The starting design is a 69-residue helical minibinder, modelled against an HTH luxR-type domain-containing protein from Actinomycetes. Every structure and binding outcome here comes from computation rather than experiment.

Target: MSSAIALVDAGIEPVRVAVDSRDLISAAGVTHLLKNSPRVRVVTDRADAHVLLAVVNELCAQQAARLKAIAAPRIVVIAARVHDLTPSIAAQAGLANPVRRADVNTERLEKLLLGGQTLQEAPSVLSDRDLRLLRLLAEGATIAEVAQRLFCSERTVKYALHQLLDRFGLRNRVHAVAWAIRAGLL

Starting design: PSKEFYESLGRLYYVLWKVGKISNEEAQKLLEEAAKSEEGRKKIERLGEKVEKNPDPEESARLIIEELR

This is the structural model for those sequences.
Amino acid sequence: MSSAIALVDAGIEPVRVAVDSRDLISAAGVTHLLKNSPRVRVVTDRADAHVLLAVVNELCAQQAARLKAIAAPRIVVIAARVHDLTPSIAAQAGLANPVRRADVNTERLEKLLLGGQTLQEAPSVLSDRDLRLLRLLAEGATIAEVAQRLFCSERTVKYALHQLLDRFGLRNRVHAVAWAIRAGLL
Amino acid sequence: PSKEFYESLGRLYYVLWKVGKISNEEAQKLLEEAAKSEEGRKKIERLGEKVEKNPDPEESARLIIEELR
């Protein structure tokens, strides 16, 4: 039994996003922004999604109520128009403030969709030395060769590897290398 | 149609959606009609390249509408 949420939290699996929109052009537009992202994947089945990405003209009370009723773990809203009352409407529905359509770009949208902090933190918590360690292991380097290239002892390399394995729940160096490749770290 | 065609088509959908110069319905019809012919599909590919190189989305949207109407 695996938990897709746990794998996303560890930065191993892309965040699955379902798009909620009235029309093809909105759906195609946001899908295009996300198509090359290694961290986000658009899915067709809402039940498979970690995040619902709603694209609306305006987050009025009726739209906020509709979105609140959808059983999604997290909802991100893009709106063509944002008015003075929009923040109050979002707050009453338990929704984050919408992002204005004019302000959307790939980087901004990725950050919003990854806003659970797991993907933002997991890749960035690996030190440069940890990444070099994984890269050298992927190239077939022995522990001794890694130690030479990183200018440290074999004991230090073994300790660093052990800490990496424990931290990410990995069984051995082969698993760590496979994990790093699947996660796009190498 | 090629992978390059679909890349260009997606880029044109994005620009028309983001700028909002015409309605979403009008944008959809415009691109669907253009995609029906080989001439239109080639225009879509060329527009995709021009739009990729142009930092101004308003100008890009105007160009798409002018070329495909």
């Amino acid at each position: 039994m695996s938990s897709a949420i746990a794998l996303v939290d560890a930065g191993i699996e892309p965040v699955r996003v379902a798009v909620d929109s009235r029309d093809l052009i909105s759906a195609a537009g946001v899908t295009h922004l996300l198509k090359n992202s290694p961290r986000v994947r658009v899915v067709t089945d809402r039940a498979d999604a970690h995040v619902l990405l709603a694209v609306v003209n305006e987050l009025c009370a009726q739209q906020a109520a509709r979105l609140k009723a959808i059983a999604a773990p997290r909802i991100v809203v893009i709106a063509a128009r944002v008015h003075d009352l929009t923040p109050s409407i979002a707050a009453q529905a338990g929704l984050a403030n919408p992002v204005r359509r004019a302000d959307v770009n790939t980087e901004r949208l990725e950050k919003l969709l990854l806003g659970g902090q797991t993907l933002q933190e997991a890749p960035s918590v690996l030190s440069d030395r940890d990444l070099r360690l994984l890269r050298l292991l992927a190239e077939g380097a022995t522990i001794a060769e890694v130690a030479q290239r990183l200018f440290c002892s074999e004991r230090t390399v073994k300790y660093a590897l052990h800490q990496l394995l424990d931290r990410f729940g990995l069984r051995n160096r082969v698993h760590a290398v496979a994990w790093a490749i699947r996660a796009g770290l190498l | 149609p090629s992978k390059e065609f679909y890349e260009s088509l997606g880029r044109l959908y994005y620009v028309l959606w983001k700028v909002g110069k015409i309605s979403n319905e009008e944008a959809q019809k415009l691109l669907e009609e253009a995609a029906k012919s080989e001439e239109g599909r080639k225009k879509i590919e060329r527009l995709g390249e021009k739009v990729e190189k142009n930092p101004d989305p308003e100008e890009s949207a105007r160009l798409i509408i002018e070329e495909l109407r």

The binder's first helix lies against the target helix running from Leu24 to Lys35. Binder Trp17 nestles among target Ile25, Gly29, Val30, Val55 and Ile78, hydrogen-bonding to Ser26 and, through a backbone contact, Arg101. Binder Tyr13, Tyr14 and Lys18 flank it, and Glu7 forms a salt bridge with target Lys35. From the second helix, Asn24, Ala27 and Gln28 cover target residues Asp23 to Ser26. This design is the initial parent sequence, and only a variant that ranks better replaces it.

What follows from mutating binder glycine 10 to glutamine, lysine 18 to valine and asparagine 24 to histidine? Gly10 grazes target His32, Lys18 meets target Ala102 and hydrogen-bonds to the Val104 backbone, and Asn24 hydrogen-bonds to target Asp23 and Ser26.

Prediction: The variant ranks far worse than the parent sequence and cannot be placed reliably. Valine's side chain cannot hydrogen-bond as lysine's does, which may contribute.

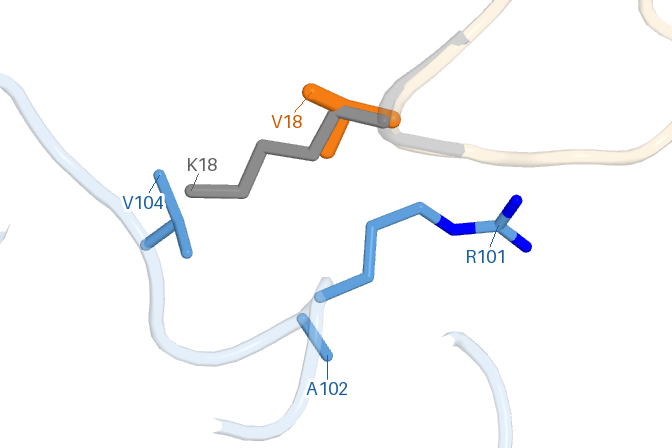
Lysine 18 to valine, overlaid on the parent pose near target Arg101, Ala102 and Val104, with the old side chain gray, the new one orange and target residues blue. These views use one predicted model apiece and draw its polar contacts as dashes; the text goes by what most predictions agree on, which may be fewer bonds.

How does the binder fare with arginine 11 to glutamine, tyrosine 13 to phenylalanine and tyrosine 14 to alanine? Arg11 brushes target His32, Tyr13 rests on target Ile25 and Ala28, and Tyr14 covers target Gly29, His32 and Leu33.

Prediction: The calculation strongly disfavors this set, leaving its pose uncertain. Removing the Tyr14 ring plausibly costs packing along the target helix.

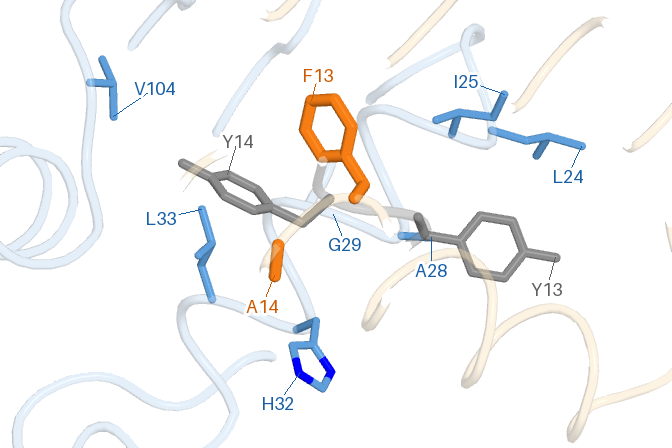
Tyrosine 14 to alanine and tyrosine 13 to phenylalanine, beside target Ile25, Ala28, Gly29 and His32.

What about glycine 10 to asparagine with lysine 18 to serine? Gly10 sits near target His32, while Lys18 reaches target Ala102 and Val104.

Prediction: The pair is predicted to be highly deleterious, and no dependable pose emerges. Serine may be too short to reach the Val104 backbone.

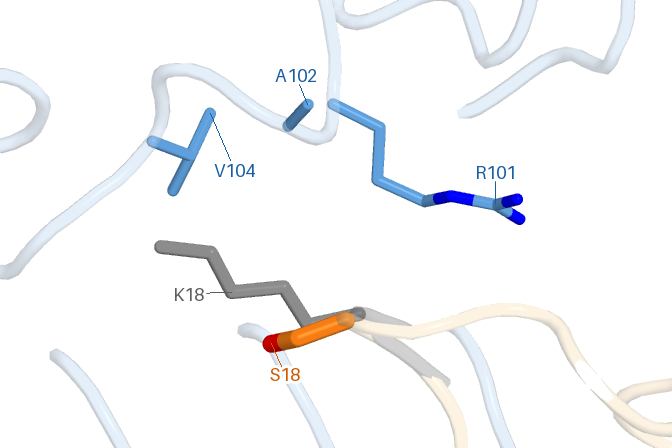
Lysine 18 to serine, overlaid on the parent pose near target Ala102 and Val104.

Where does a variant with arginine 11 to isoleucine, tyrosine 14 to alanine and tryptophan 17 to phenylalanine rank? Arg11 and Tyr14 border target His32, and Trp17 fills the pocket between target Ile25, Val55 and Arg101.

Prediction: It ranks much worse, with no clear placement. Shrinking two aromatic side chains probably sacrifices buried surface, and phenylalanine lacks tryptophan's hydrogen-bond donor.

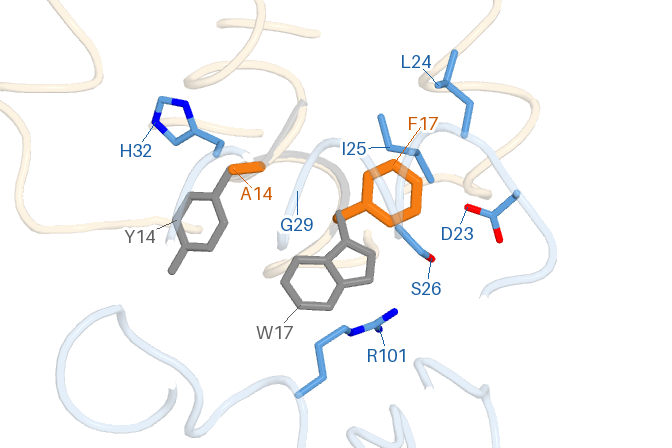
Tryptophan 17 to phenylalanine and tyrosine 14 to alanine, overlaid on the parent pose near target Ile25, Ser26, His32 and Arg101.

What comes of arginine 11 to asparagine, valine 19 to glutamine and asparagine 24 to lysine? Arg11 skims target His32, Val19 has no lasting target contact, and Asn24 engages target Asp23, Ile25 and Ser26.

Prediction: These mutations are heavily disfavored, and the binder's position is unresolved. Although lysine complements the charge of Asp23, it may be too long to reproduce asparagine's hydrogen bonds.

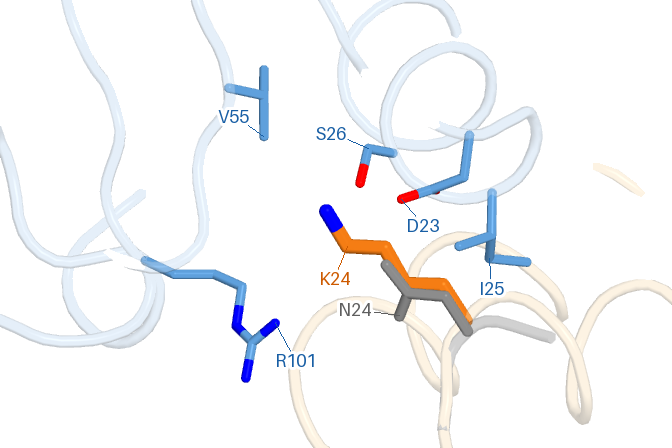
Asparagine 24 to lysine, overlaid on the parent pose near target Asp23, Ile25 and Ser26.

How does the calculation treat arginine 11 to isoleucine plus tryptophan 17 to tyrosine? Arg11 lightly touches target His32, and Trp17 hydrogen-bonds to target Ser26 from within the pocket.

Prediction: The variant ranks far below the parent sequence, without a trustworthy pose. Binder Tyr14 is intact this time, which suggests that a smaller ring at 17 is costly, though the shared Ile11 could also be responsible.

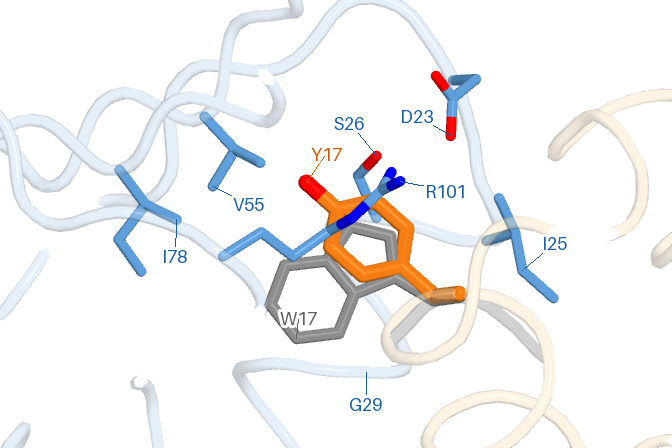
Tryptophan 17 to tyrosine, overlaid on the parent pose among target Ser26, Val55, Ile78 and Arg101.

What is the effect of tyrosine 13 to valine, tyrosine 14 to aspartate and asparagine 24 to histidine? The tyrosines lie along the target helix from Ile25 to Leu33, and Asn24 bonds to target Asp23 and Ser26.

Prediction: The combination is roughly neutral, so the parent sequence stays. The binder shifts: Val13 meets target Ile25 and Gly29, Asp14 hydrogen-bonds to target His32, and His24 moves to target Ala102. Binder Tyr6 now touches target Leu24 and bonds to the backbone of target Ala27 and Ala28. These gains may offset losing the Glu7 salt bridge and Trp17's contacts with target Ile25 and Val55.

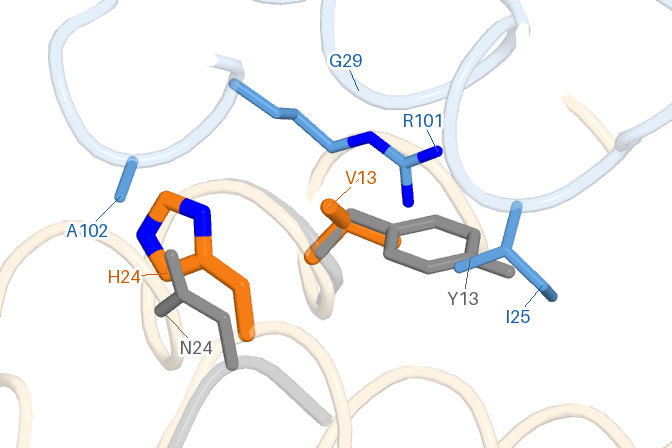
Asparagine 24 to histidine and tyrosine 13 to valine, with the parent overlaid on the new pose near target Ile25, Gly29 and Ala102.

How do arginine 11 to threonine, tyrosine 14 to histidine and glutamine 28 to histidine perform together? Arg11 and Tyr14 adjoin target His32, and Gln28 leans on target Leu24.

Prediction: They rank much worse, and the arrangement of the complex is unclear. A smaller, more polar ring at 14 may cover target Gly29 and Leu33 poorly.

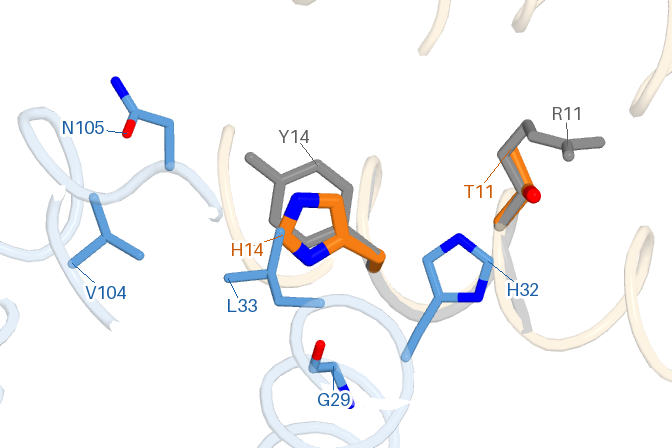
Tyrosine 14 to histidine and arginine 11 to threonine, overlaid on the parent pose near target Gly29, His32 and Leu33.

What happens with tyrosine 13 to methionine and asparagine 24 to histidine? Both original residues touch target Ile25, with Asn24 also bonding to target Asp23 and Ser26.

Prediction: A large deleterious effect is expected, with no reliable pose. Losing asparagine's hydrogen bonds may matter, but His24 also appears in the neutral, shifted variant, so its effect seems to depend on context.

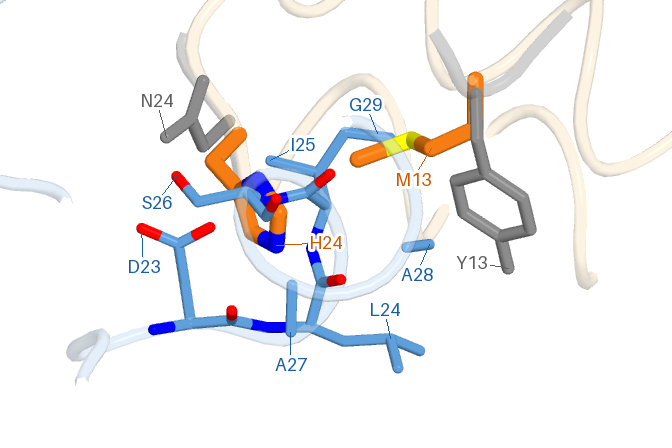
Asparagine 24 to histidine and tyrosine 13 to methionine, overlaid on the parent pose near target Asp23, Ile25, Ser26 and Ala28.

Where do glycine 10 to glutamate and tryptophan 17 to arginine leave the binder? Gly10 scarcely reaches target His32, while Trp17 sits against target Ile25, Val30, Val55 and Ile78.

Prediction: This variant ranks far worse, and its pose is in doubt. Placing a charged arginine in a largely hydrophobic pocket is probably costly.

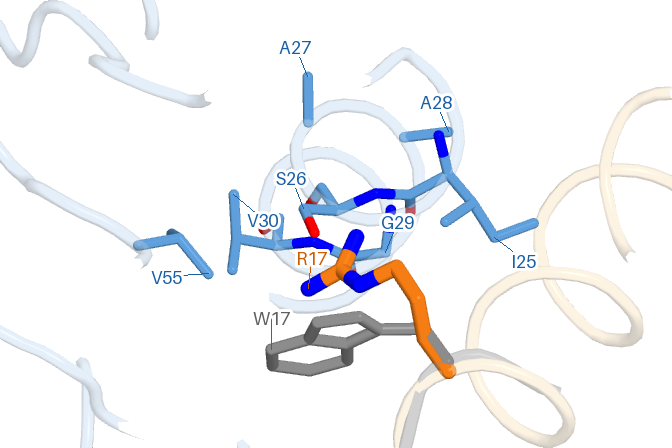
Tryptophan 17 to arginine, overlaid on the parent pose near target Ile25, Ser26, Val30 and Val55.

And lysine 18 to aspartate with asparagine 24 to arginine? Lys18 bonds to the backbone of target Val104, and Asn24 to target Asp23 and Ser26.

Prediction: The calculation sharply disfavors the pair and finds no convincing placement. Aspartate cannot donate a side-chain hydrogen bond to a backbone carbonyl, and arginine may crowd the site that asparagine fits.

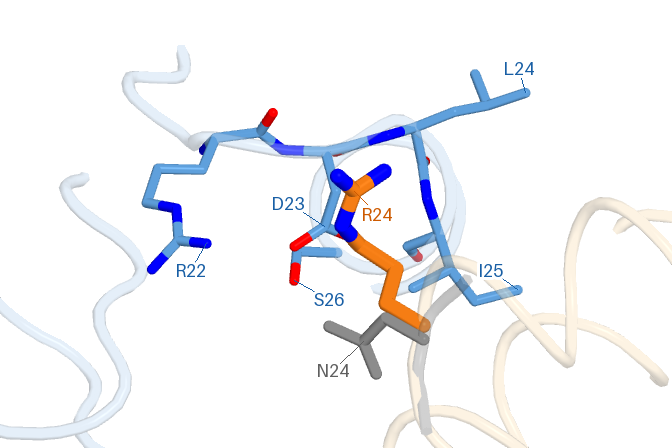
Asparagine 24 to arginine, overlaid on the parent pose near target Arg22, Asp23, Ile25 and Ser26.

What results from tyrosine 13 to arginine, glutamine 28 to glutamate and lysine 53 to tyrosine? Tyr13 covers target Ile25 and Ala28, Gln28 touches target Leu24, and Lys53, in a binder loop, has no consistent target contact.

Prediction: The variant ranks better and becomes the parent sequence. Arg13 adds target Leu24 to the old contacts, Glu28 adds target Ile25, and Tyr53 lies against target Arg155 and Tyr159, hydrogen-bonding to the former. Binder Trp17 trades target Ile78 for Leu33, Lys18 bonds to the backbone of target Ala102, and the Glu7 salt bridge disappears. Broader packing may explain the gain, but no single mutation can be credited.

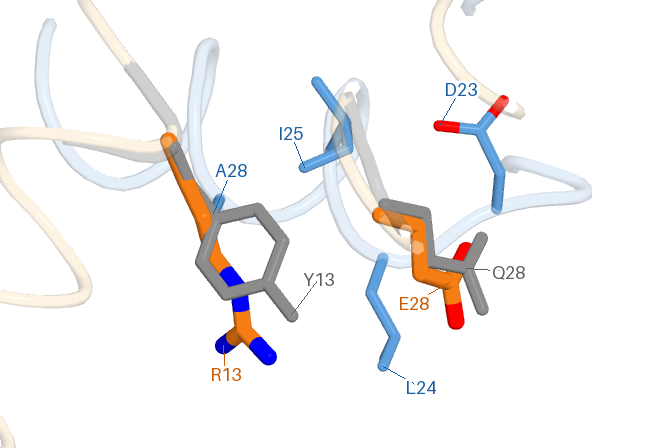
Tyrosine 13 to arginine and glutamine 28 to glutamate, with the previous parent overlaid on the new pose near target Leu24, Ile25 and Ala28.

How do glycine 10 to leucine, leucine 30 to isoleucine and glutamate 52 to lysine affect the ranking? Gly10 grazes target His32, Leu30 in the second helix has no regular target contact, and Glu52 in the third rests on target Tyr159.

Prediction: The set is predicted to be beneficial, and all three mutations carry forward. Leu10 settles against target Ala28 and His32, while Ile30 gains no contact and Lys52 stays on Tyr159. Leucine plausibly fills space that glycine leaves empty, though its contribution is not isolated.

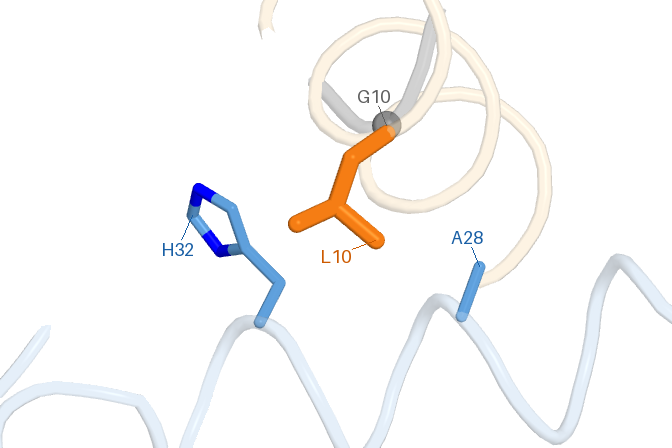
Glycine 10 to leucine, beside target Ala28 and His32.

What about arginine 13 to methionine, tyrosine 14 to leucine and tyrosine 53 to aspartate? Arg13 spans target Leu24, Ile25 and Ala28. Tyr14 covers target Gly29, His32 and Leu33 and hydrogen-bonds to Asp166, while Tyr53 meets target Arg155, Lys158 and Tyr159.

Prediction: The calculation strongly disfavors this variant and cannot settle its pose, so the parent sequence stands. Losing two aromatic rings may remove too much packing.

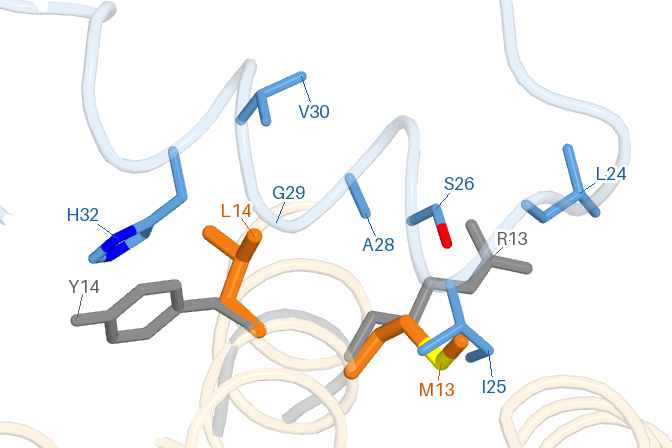
Tyrosine 14 to leucine and arginine 13 to methionine, overlaid on the parent pose near target Ile25, Ala28, Gly29 and His32.

How does the binder respond to arginine 11 to tyrosine and proline 57 to leucine? Arg11 brushes target His32, and Pro57 in the fourth helix has no persistent target contact.

Prediction: The pair is favored, and both mutations are kept. Tyr11 lies against target His32, perhaps because its flat ring suits the histidine ring. Leu57 gains no target contact, so the interface does not explain any part it plays.

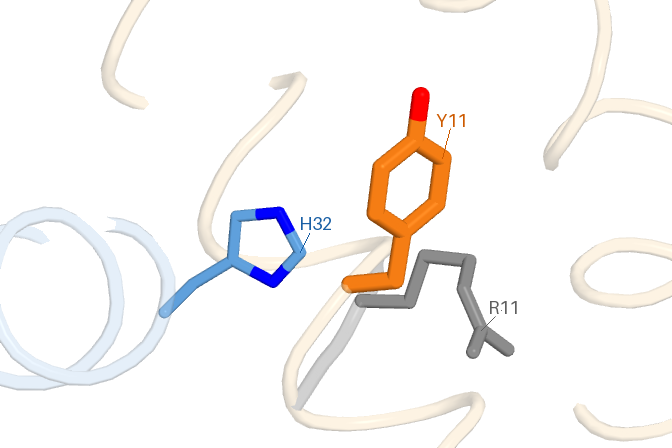
Arginine 11 to tyrosine, beside target His32.

This variant is the best overall, ranking far better than the starting design, with a confidently predicted interface. It carries Leu10, Tyr11, Arg13, Glu28, Ile30, Lys52, Tyr53 and Leu57.

Final design: PSKEFYESLLYLRYVLWKVGKISNEEAEKILEEAAKSEEGRKKIERLGEKVKYNPDLEESARLIIEELR

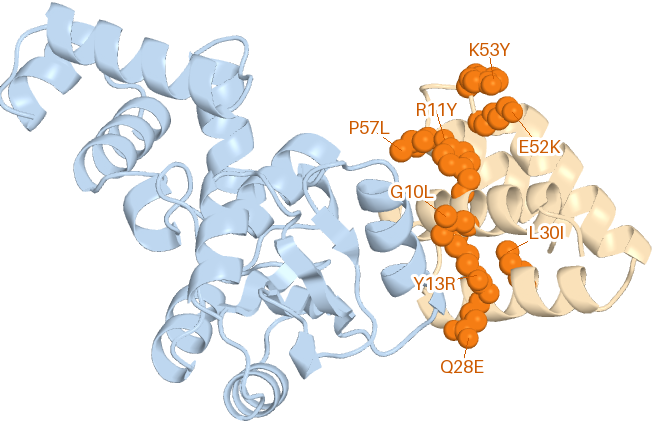
The final complex, with the target pale blue, the binder pale orange and side chains that differ from the start as orange spheres.

Against this target, the predictions favor a binder anchored by tryptophan at 17 in the hydrophobic pocket, with tyrosine at 14 over target Gly29, His32 and Leu33. They favor a long hydrogen-bond donor, lysine, at 18 and a compact polar asparagine at 24, next to target Asp23. Around this core, the best design places leucine at 10 and tyrosine at 11 against target His32, while Arg13, Ala27 and Glu28 cover the patch formed by target Leu24 and Ile25.

The calculation disfavors variants with a smaller ring or a charge at 17, a short side chain at 18, a polar one at 10, or a long basic one at 24. Replacing Tyr14 or Asn24 is tolerated only in a variant whose pose shifts. Because every variant combines mutations, each of these preferences remains an inference.